The target is a stress-response A/B barrel domain-containing protein from Actinomycetes, a small fold that combines helices and strands; the sequence shown may be one domain of a longer protein. The binder is a nanobody, a single antibody domain that makes most of its contacts through three loops, CDR1 to CDR3. All structures and rankings here are computed, not measured, and may be mistaken.

Target sequence: MMIQHTVCFTLVHPTGSDAERDFLTTAAAVLPNVPGVTGFRIARQVGSQSDLRWQFSMDFPDSATYAAYDAHPDHRGFVESRWIAEVSSFTEFDFEPYDGAAA

Starting binder sequence: QVQLVESGGGLVQAGDSLRLSCAASGLISLIYAMGWFRQAPGREREFVASIILSSGRTYGTDSVKGRFAISRDNAKNTMYLQMNSLKPEDTAVYYCAAFVVYPDGSGTRYWGQGTQVTVSS

Co-folded model of the target and the binder:
Amino acid sequence: MMIQHTVCFTLVHPTGSDAERDFLTTAAAVLPNVPGVTGFRIARQVGSQSDLRWQFSMDFPDSATYAAYDAHPDHRGFVESRWIAEVSSFTEFDFEPYDGAAA
Amino acid sequence: QVQLVESGGGLVQAGDSLRLSCAASGLISLIYAMGWFRQAPGREREFVASIILSSGRTYGTDSVKGRFAISRDNAKNTMYLQMNSLKPEDTAVYYCAAFVVYPDGSGTRYWGQGTQVTVSS
Repeated sequence: MMIQHTVCFTLVHPTGSDAERDFLTTAAAVLPNVPGVTGFRIARQVGSQSDLRWQFSMDFPDSATYAAYDAHPDHRGFVESRWIAEVSSFTEFDFEPYDGAAA
Repeated sequence: QVQLVESGGGLVQAGDSLRLSCAASGLISLIYAMGWFRQAPGREREFVASIILSSGRTYGTDSVKGRFAISRDNAKNTMYLQMNSLKPEDTAVYYCAAFVVYPDGSGTRYWGQGTQVTVSS
């Protein structure tokens, strides 16, 4: 079943800084090119409900493809070289489509 | 909760070596990575090195490459930073960090109290 993977996060970088842009640009160059990723999006928080400033969202056709993404060297490399150093906090959500007709 | 205790800081001469330690306790099963950061007076805290707990893979910033090495003793839940060929520019408070992911999907980092490293010429 399709998995929608979303992570909301805040960076250590000042808002609007070159470092913030570099992080987002690198993520956009790396993460969508991992096999199985579709629908990759980056969004900025405009609400006041949360301090989490950014969102990545992506889709996988099934849980096996999601697990392969998680283990993929390019994803792991991004985590090791960028995520750990630059993300101060995050929350992730994994969803599957709701089919109300099946109820 | 994760608690982190740094040790090994001190005053040394340029060219000397130091080894910092960071012992982790508490909910250590939730830690996926550990790292070292440093902060010199008047500067922002900067990343130094990290290690992924499951694989042992490490990453270090360019300014310390070849001089500092991060490692971990899995049995003791202790991370180390071996600092060789120290320079006055390495003077800073060094902080241990642990990177945690909770079952609800949230992630954060925990900090130690910091240990002072001072390198005199």

Residues are numbered sequentially along each chain, not by an antibody scheme.

The site on the target joined a helical stretch, including V79, E80, S81, W83, I84 and A85, to a strand running from S88 to D94. It therefore offered a greasy patch around I84, an acidic spot at E80, and a strand edge with acidic residues at E92 and D94.

In the starting binder, A33, S50 and F99 sat against the target's I84, while framework residues F37 and F47 covered its A85. R57 formed a salt bridge with the target's E80 but also lay near its R76, which has the same charge. Y59 rested on S81. In CDR3, the backbones of G105 and G107 hydrogen-bonded with the backbones of the target's E92 and F90, S106 sat on T91, and V101 touched F90. This design was the first baseline.

## Step 1: F99I/R109D

Both changes fell in CDR3. The double variant was predicted to rank far lower than the baseline, which was kept. F99 had rested on the target's I84, and R109 had lain loosely near V12, I84, A85, V87 and S88. With I99 and D109 the model no longer settled on a reliable placement, so new contacts could not be read. Aspartate is shorter than arginine and oppositely charged, so it was probably a poor substitute, but the pair does not show which change did the harm.

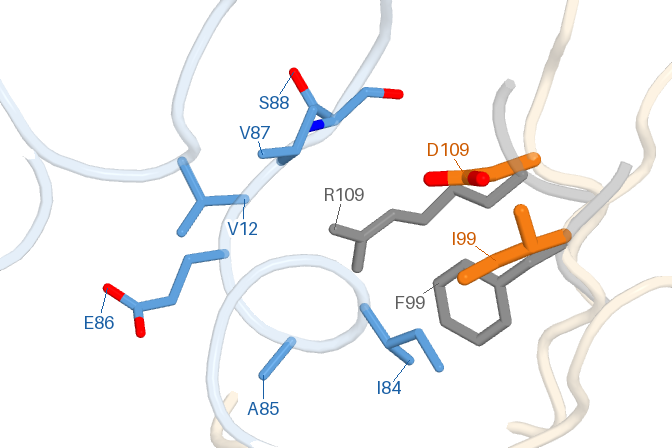
The changes R109D and F99I laid onto the earlier design's pose, near the target's I84, V87 and S88, with old side chains in gray, new ones in orange and target residues in blue. Throughout, dashed lines are the polar contacts of just the one model drawn; a bond that most other predictions lack is treated as absent in the text.

## Step 2: S50R/R109S

The first change was in CDR2, the second in CDR3. Together they were predicted to rank far lower, and the baseline stayed. S50 had been a small residue against the target's I84, and R109 was again the loosely placed arginine near V87 and S88. The variant had no dependable modelled position. A large charged side chain at 50 probably suited the nonpolar I84 poorly, though the loss of R109 could equally have mattered.

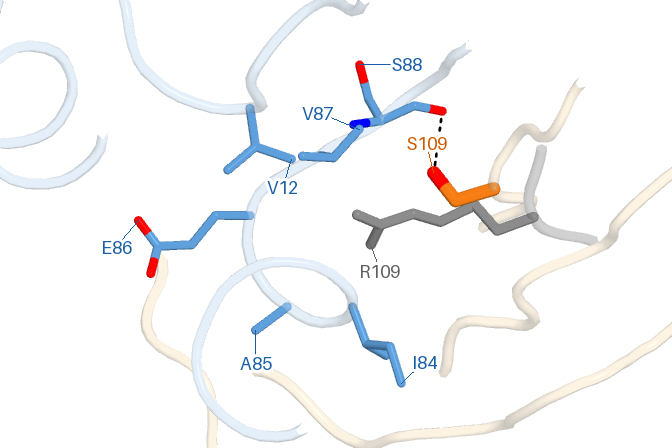
The change R109S beside the target's I84, V87 and S88.

## Step 3: G105S/S106G

These neighbors sat in the part of CDR3 that ran along the target's strand. The variant was predicted to rank lower, though not drastically so, and was not carried forward. The binder shifted in the model. The backbone hydrogen bonds from positions 105 and 107 to the target's E92 and F90 disappeared, as did the contacts of S106 with T91 and V101 with F90. S105 and G106 were left only loosely near Y66 and E92. Y32 gained a hydrogen bond to E80, which evidently did not compensate. The likeliest reason was the loosened hold on the strand.

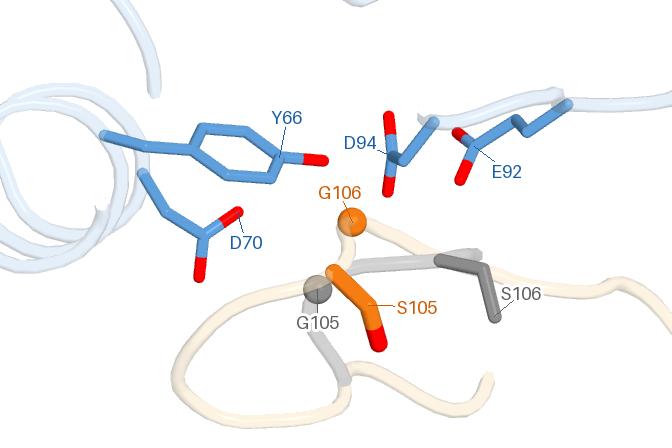
The changes G105S and S106G near the target's Y66, E92 and D94, with the old binder laid onto the new pose.

## Step 4: R57K/G105R

One change was in CDR2 and the other in CDR3. The pair was predicted to rank higher and became the new baseline. K57 kept the salt bridge with the target's E80. R105 kept the backbone hydrogen bond with E92 and added a salt bridge to that residue, plus a hydrogen bond to Y66. Elsewhere, E44 now touched P14, Y59 hydrogen-bonded to E80, and F99 reached W83. Placing a positive charge beside the acidic E92 is a plausible reason for the gain, but R57K was not tested apart from it.

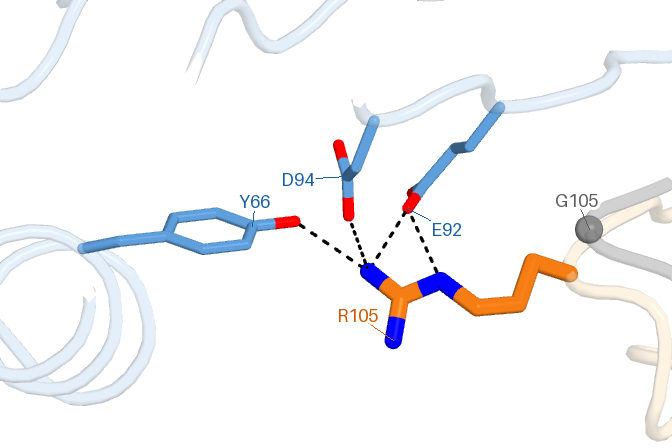
The change G105R beside the target's Y66, E92 and D94.

## Step 5: Y32F/A33Q

Both changes were in CDR1. The variant was predicted to rank far lower, so the baseline was unchanged. Before and after, residues 32 and 33 both lay against the target's I84, so the contacts alone do not explain so large a drop. One possibility is that glutamine, larger and more polar than alanine, was less comfortable against nonpolar I84. The contribution of Y32F, which removed only a hydroxyl group, remained unknown.

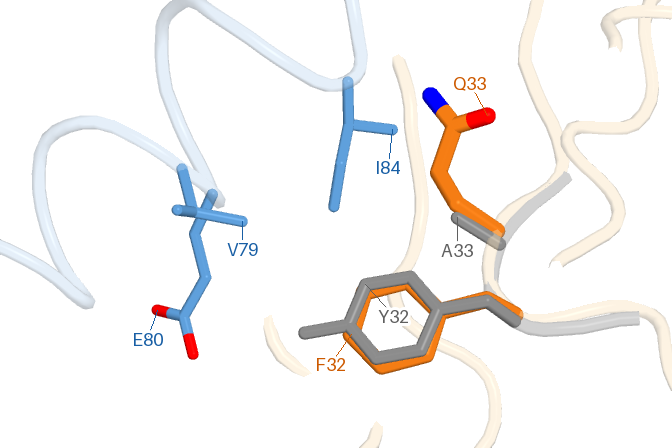
The changes Y32F and A33Q near the target's V79, E80 and I84.

## Step 6: Y59K/R109I

This step paired a CDR2 change with one in CDR3. It was predicted to rank far lower, and the baseline stood. Y59 had hydrogen-bonded to the target's E80 and rested on S81. In this baseline, R109 was well engaged: its side chain hydrogen-bonded to the backbone of I84 and V87, while its own backbone paired with that of S88. The variant gave no trustworthy pose. An isoleucine side chain cannot hydrogen-bond, so it could not have replaced the arginine's role, but Y59K may also have contributed.

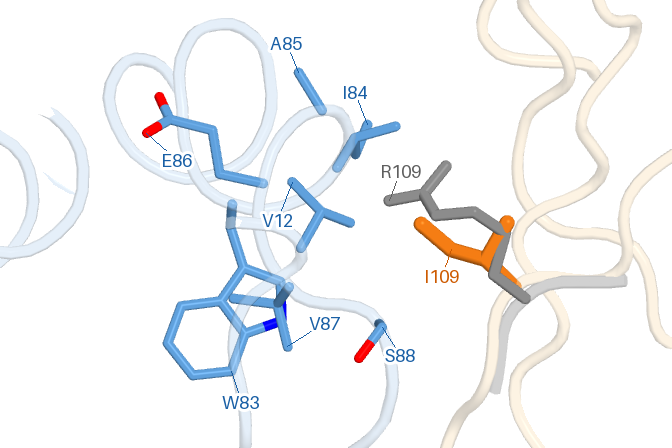
The change R109I near the target's I84, V87 and S88.

## Step 7: Y59N/S106V

Again CDR2 and CDR3 each took one change. The prediction ranked the variant far lower, and it was set aside. Y59 had contacted the target's E80 and S81, and S106 had sat on T91. Neither replacement could be placed with confidence. Asparagine lacks tyrosine's broad ring and so probably covered less of the target, though S106V could have been the cause instead.

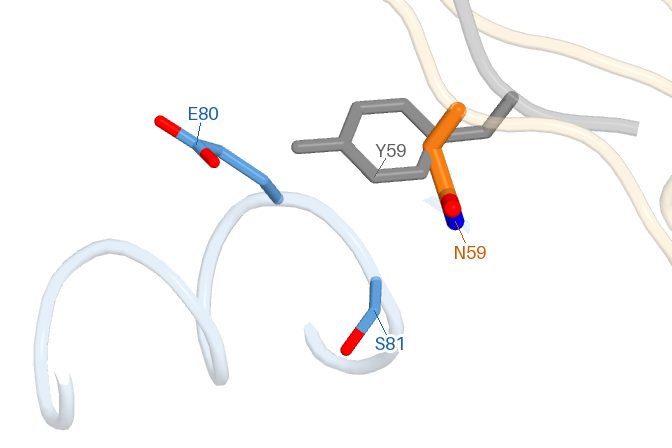
The change Y59N beside the target's E80 and S81.

## Step 8: G107L/R109N

Both changes lay in the strand-facing end of CDR3. The pair was predicted to rank far lower, leaving the baseline in place. The backbone of G107 had hydrogen-bonded with that of the target's F90, and R109 had held the backbone of I84 and V87 through its side chain. The model could not fix the variant's position. Leucine brought bulk to a spot where glycine had none, which may have disturbed the close fit to the strand; the shorter N109 is an equally open suspect.

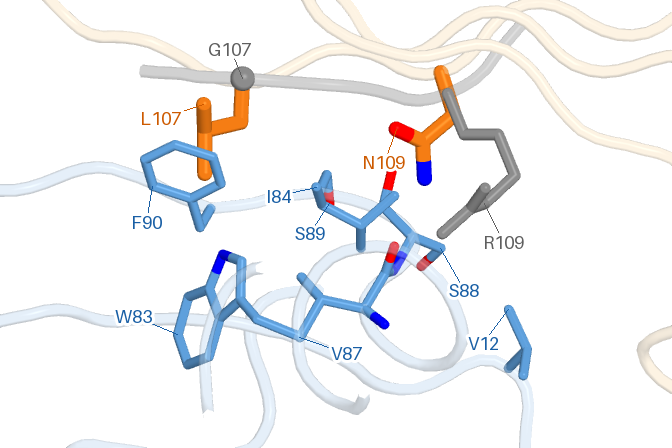
The changes R109N and G107L laid onto the earlier design's pose, near the target's I84, V87, S88 and F90.

## Step 9: Y32W/F99I

Here one change was in CDR1 and the other in CDR3. The variant was predicted to rank far higher and became the new baseline. Y32 had touched only the target's I84; W32 covered V79, W83 and I84. I99 kept its contact with I84 but gave up those F99 had made with W83 and F90. The hydrogen bond from Y59 to E80 and the contacts of E44 and V101 were lost, while K57 now also lay against E80. Tryptophan's larger aromatic surface probably suited this greasy patch. F99I had also appeared in step 1, so its poor showing there was not inevitable for isoleucine at 99.

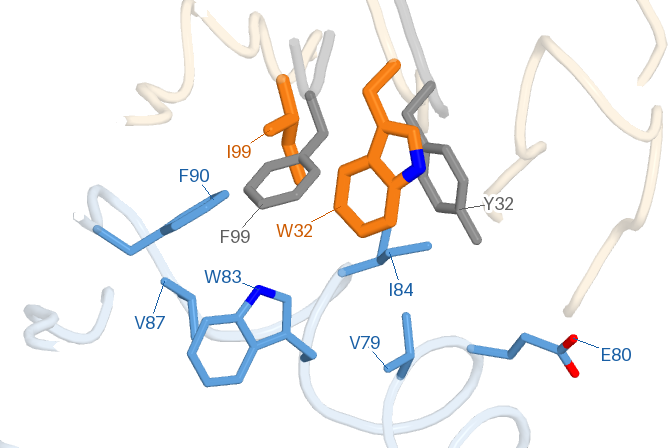
The changes Y32W and F99I near the target's V79, W83, I84 and F90.

## Step 10: I99R/G107Y/T108Y

All three changes were in CDR3. The variant was predicted to rank far lower, and the baseline was retained. I99 had rested on the target's I84, the backbone of G107 had paired with that of F90, and T108 had lain only loosely near S88 and S89. No reliable arrangement emerged for the replacements. A charged arginine was probably a poor match for nonpolar I84, but the three effects cannot be separated.

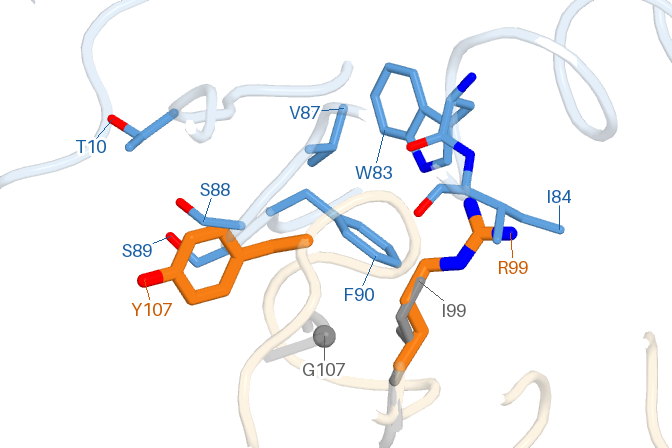
The changes I99R and G107Y laid onto the earlier design's pose, near the target's W83, I84, S88 and F90.

## Step 11: L30S/V101L/R109K

The first change was in CDR1, the others in CDR3. Together they were predicted to rank higher, and the variant became the new baseline. Residue 30 had no steady contact with the target before or after. L101 settled against F90, which V101 had only brushed. K109 preserved the hydrogen bonds of R109 to the backbone of I84 and V87 and added one to that of A85. Lysine kept the length and positive charge of arginine, which may be why position 109 tolerated this change. The gain itself cannot be assigned to any one of the three.

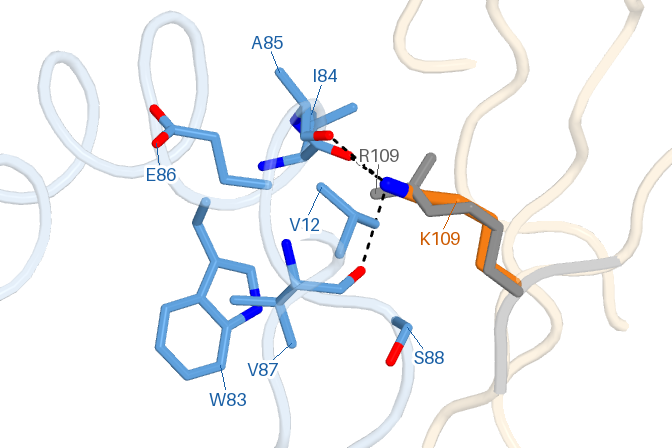
The change R109K near the target's I84, A85, V87 and S88.

## Step 12: W32Y/I99V

These changes were in CDR1 and CDR3. The prediction placed the variant far lower, and it was not adopted. Y32 kept I84 and gained a hydrogen bond to the target's R76, but lost V79 and W83. V99 still met I84. Some contacts appeared elsewhere, including a hydrogen bond from Y59 to E80, yet they did not rescue the ranking. The smaller aromatic surface at 32 is a likely reason, with I99V a possible partner in the loss.

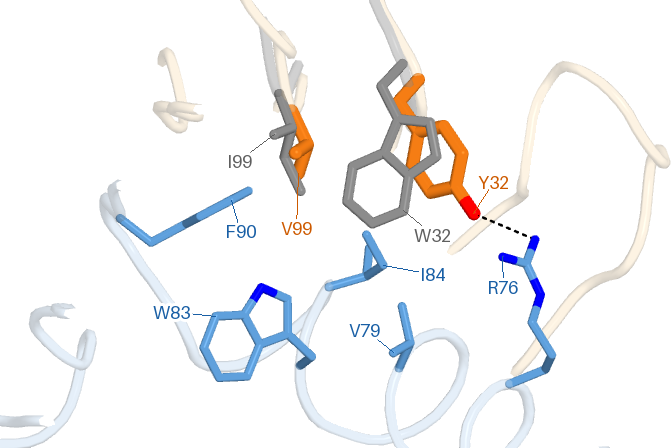
The changes W32Y and I99V near the target's R76, V79, W83 and I84.

## Step 13: A33G/I99V

Again CDR1 and CDR3 were changed. The variant was predicted to rank far lower, so the baseline remained. G33 was left only loosely near the target's I84, while V99 still rested on it. W32 gained contact with F90, but K109 lost its hydrogen bond to the backbone of V87. Glycine has no side chain to fill the space alanine had occupied, a plausible but unproven cause, since I99V came with it.

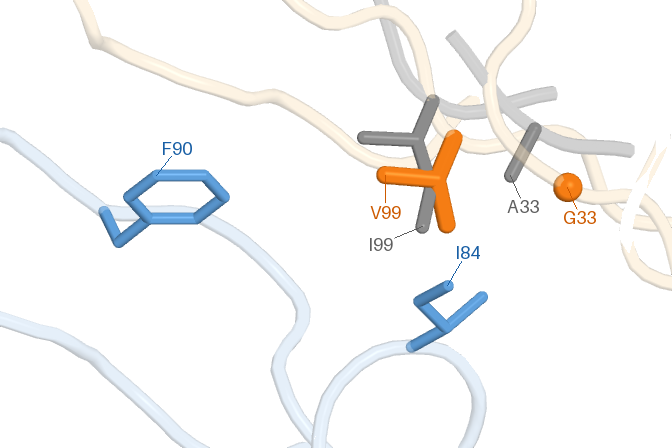
The changes I99V and A33G near the target's I84 and F90.

## Step 14: A33W/G107R

One CDR1 residue and one CDR3 residue were enlarged. The pair was predicted to rank far lower and was dropped. A33 had fitted against the target's I84, and the backbone of G107 had bonded with that of F90. The modelled pose was too uncertain to show what replaced these contacts. Either bulky side chain may have been too large for its place.

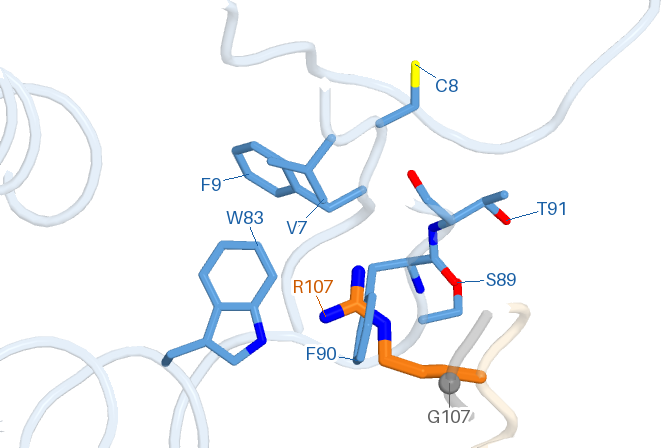
The change G107R laid onto the earlier design's pose, near the target's W83, S89, F90 and T91.

## Step 15: A33W/S106T

A33W returned, now beside a CDR3 change. The variant was predicted to rank far lower, and the baseline did not move. S106 had rested on the target's T91, and A33 on I84; neither contact could be traced with confidence afterward. Tryptophan's size at 33 is again the simplest suspect, but S106T was not tested alone.

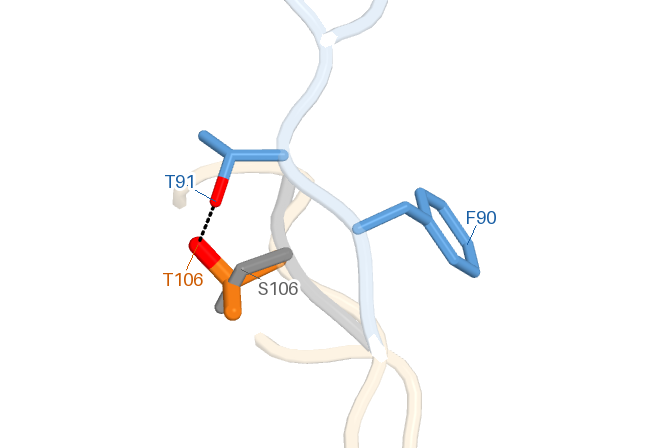
The change S106T beside the target's F90 and T91.

## Step 16: W32Y/T108A

This step joined a CDR1 change to one in CDR3. It was predicted to rank far lower, and the baseline was kept. W32 had covered the target's V79, W83 and I84, whereas T108 had only skirted S88 and S89. The variant had no settled pose. As in step 12, shrinking the aromatic surface at 32 may have been costly, though T108A could have added to the loss.

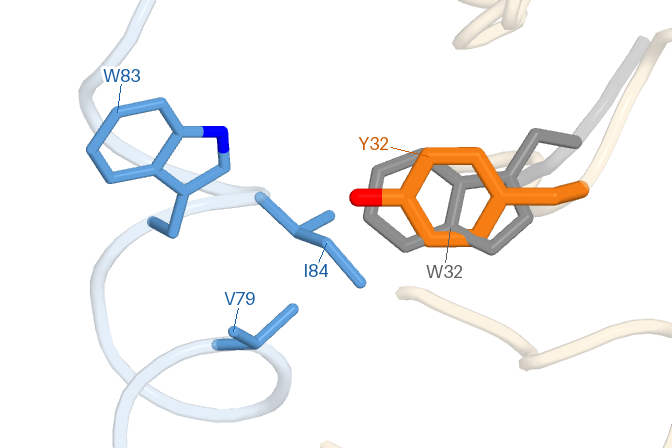
The change W32Y near the target's V79, W83 and I84.

## The best design

The design from step 11 finished as the overall best, predicted to rank far higher than the start, with a confidently modelled interface. It carried L30S, Y32W, R57K, F99I, V101L, G105R and R109K.

Final binder sequence: QVQLVESGGGLVQAGDSLRLSCAASGLISSIWAMGWFRQAPGREREFVASIILSSGKTYGTDSVKGRFAISRDNAKNTMYLQMNSLKPEDTAVYYCAAIVLYPDRSGTKYWGQGTQVTVSS

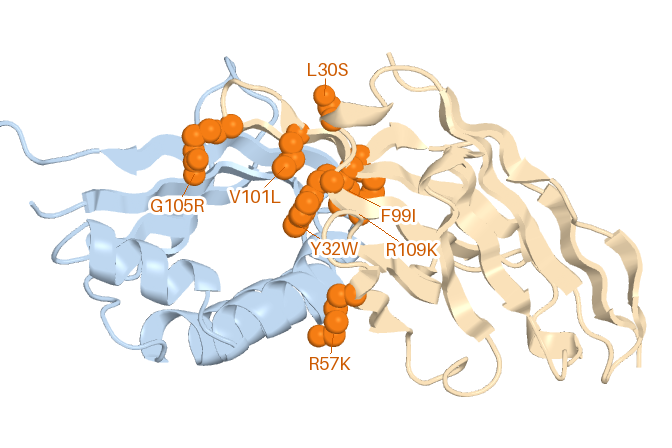
The whole final complex, with the target in pale blue, the binder in pale orange and the side chains that differ from the start as orange spheres.

## What this target wants from a binder

The predictions favor a broad aromatic at 32, where tryptophan covers the target's V79, W83 and I84; both returns to tyrosine ranked far lower, each alongside another change. Beside it, they favor small alanine at 33: glycine, glutamine and tryptophan all appeared in losing pairs. Isoleucine at 99 suits I84 in the best design, while arginine and valine there came only in losing combinations.

Positive charge is favored where the target is acidic: lysine at 57 for E80, and arginine at 105 for E92 and D94. Tyrosine at 59 also serves E80 and S81, and neither lysine nor asparagine replaced it successfully in the pairs tried.

Along the strand, the predictions favor glycine at 107, serine at 106 and a long, positively charged side chain at 109. Leucine, tyrosine and arginine at 107 all fell in losing sets, as did glycine, valine and threonine at 106, and aspartate, serine, isoleucine and asparagine at 109. Leucine at 101 is a reasonable partner for F90, though its benefit was never isolated.

The things to avoid are bulk at 33 and 107, charge against I84, and short or uncharged side chains at 109. Because every step combined changes, these are leanings rather than settled rules. F37 and F47, which cover A85, were never varied, so their importance remains untested.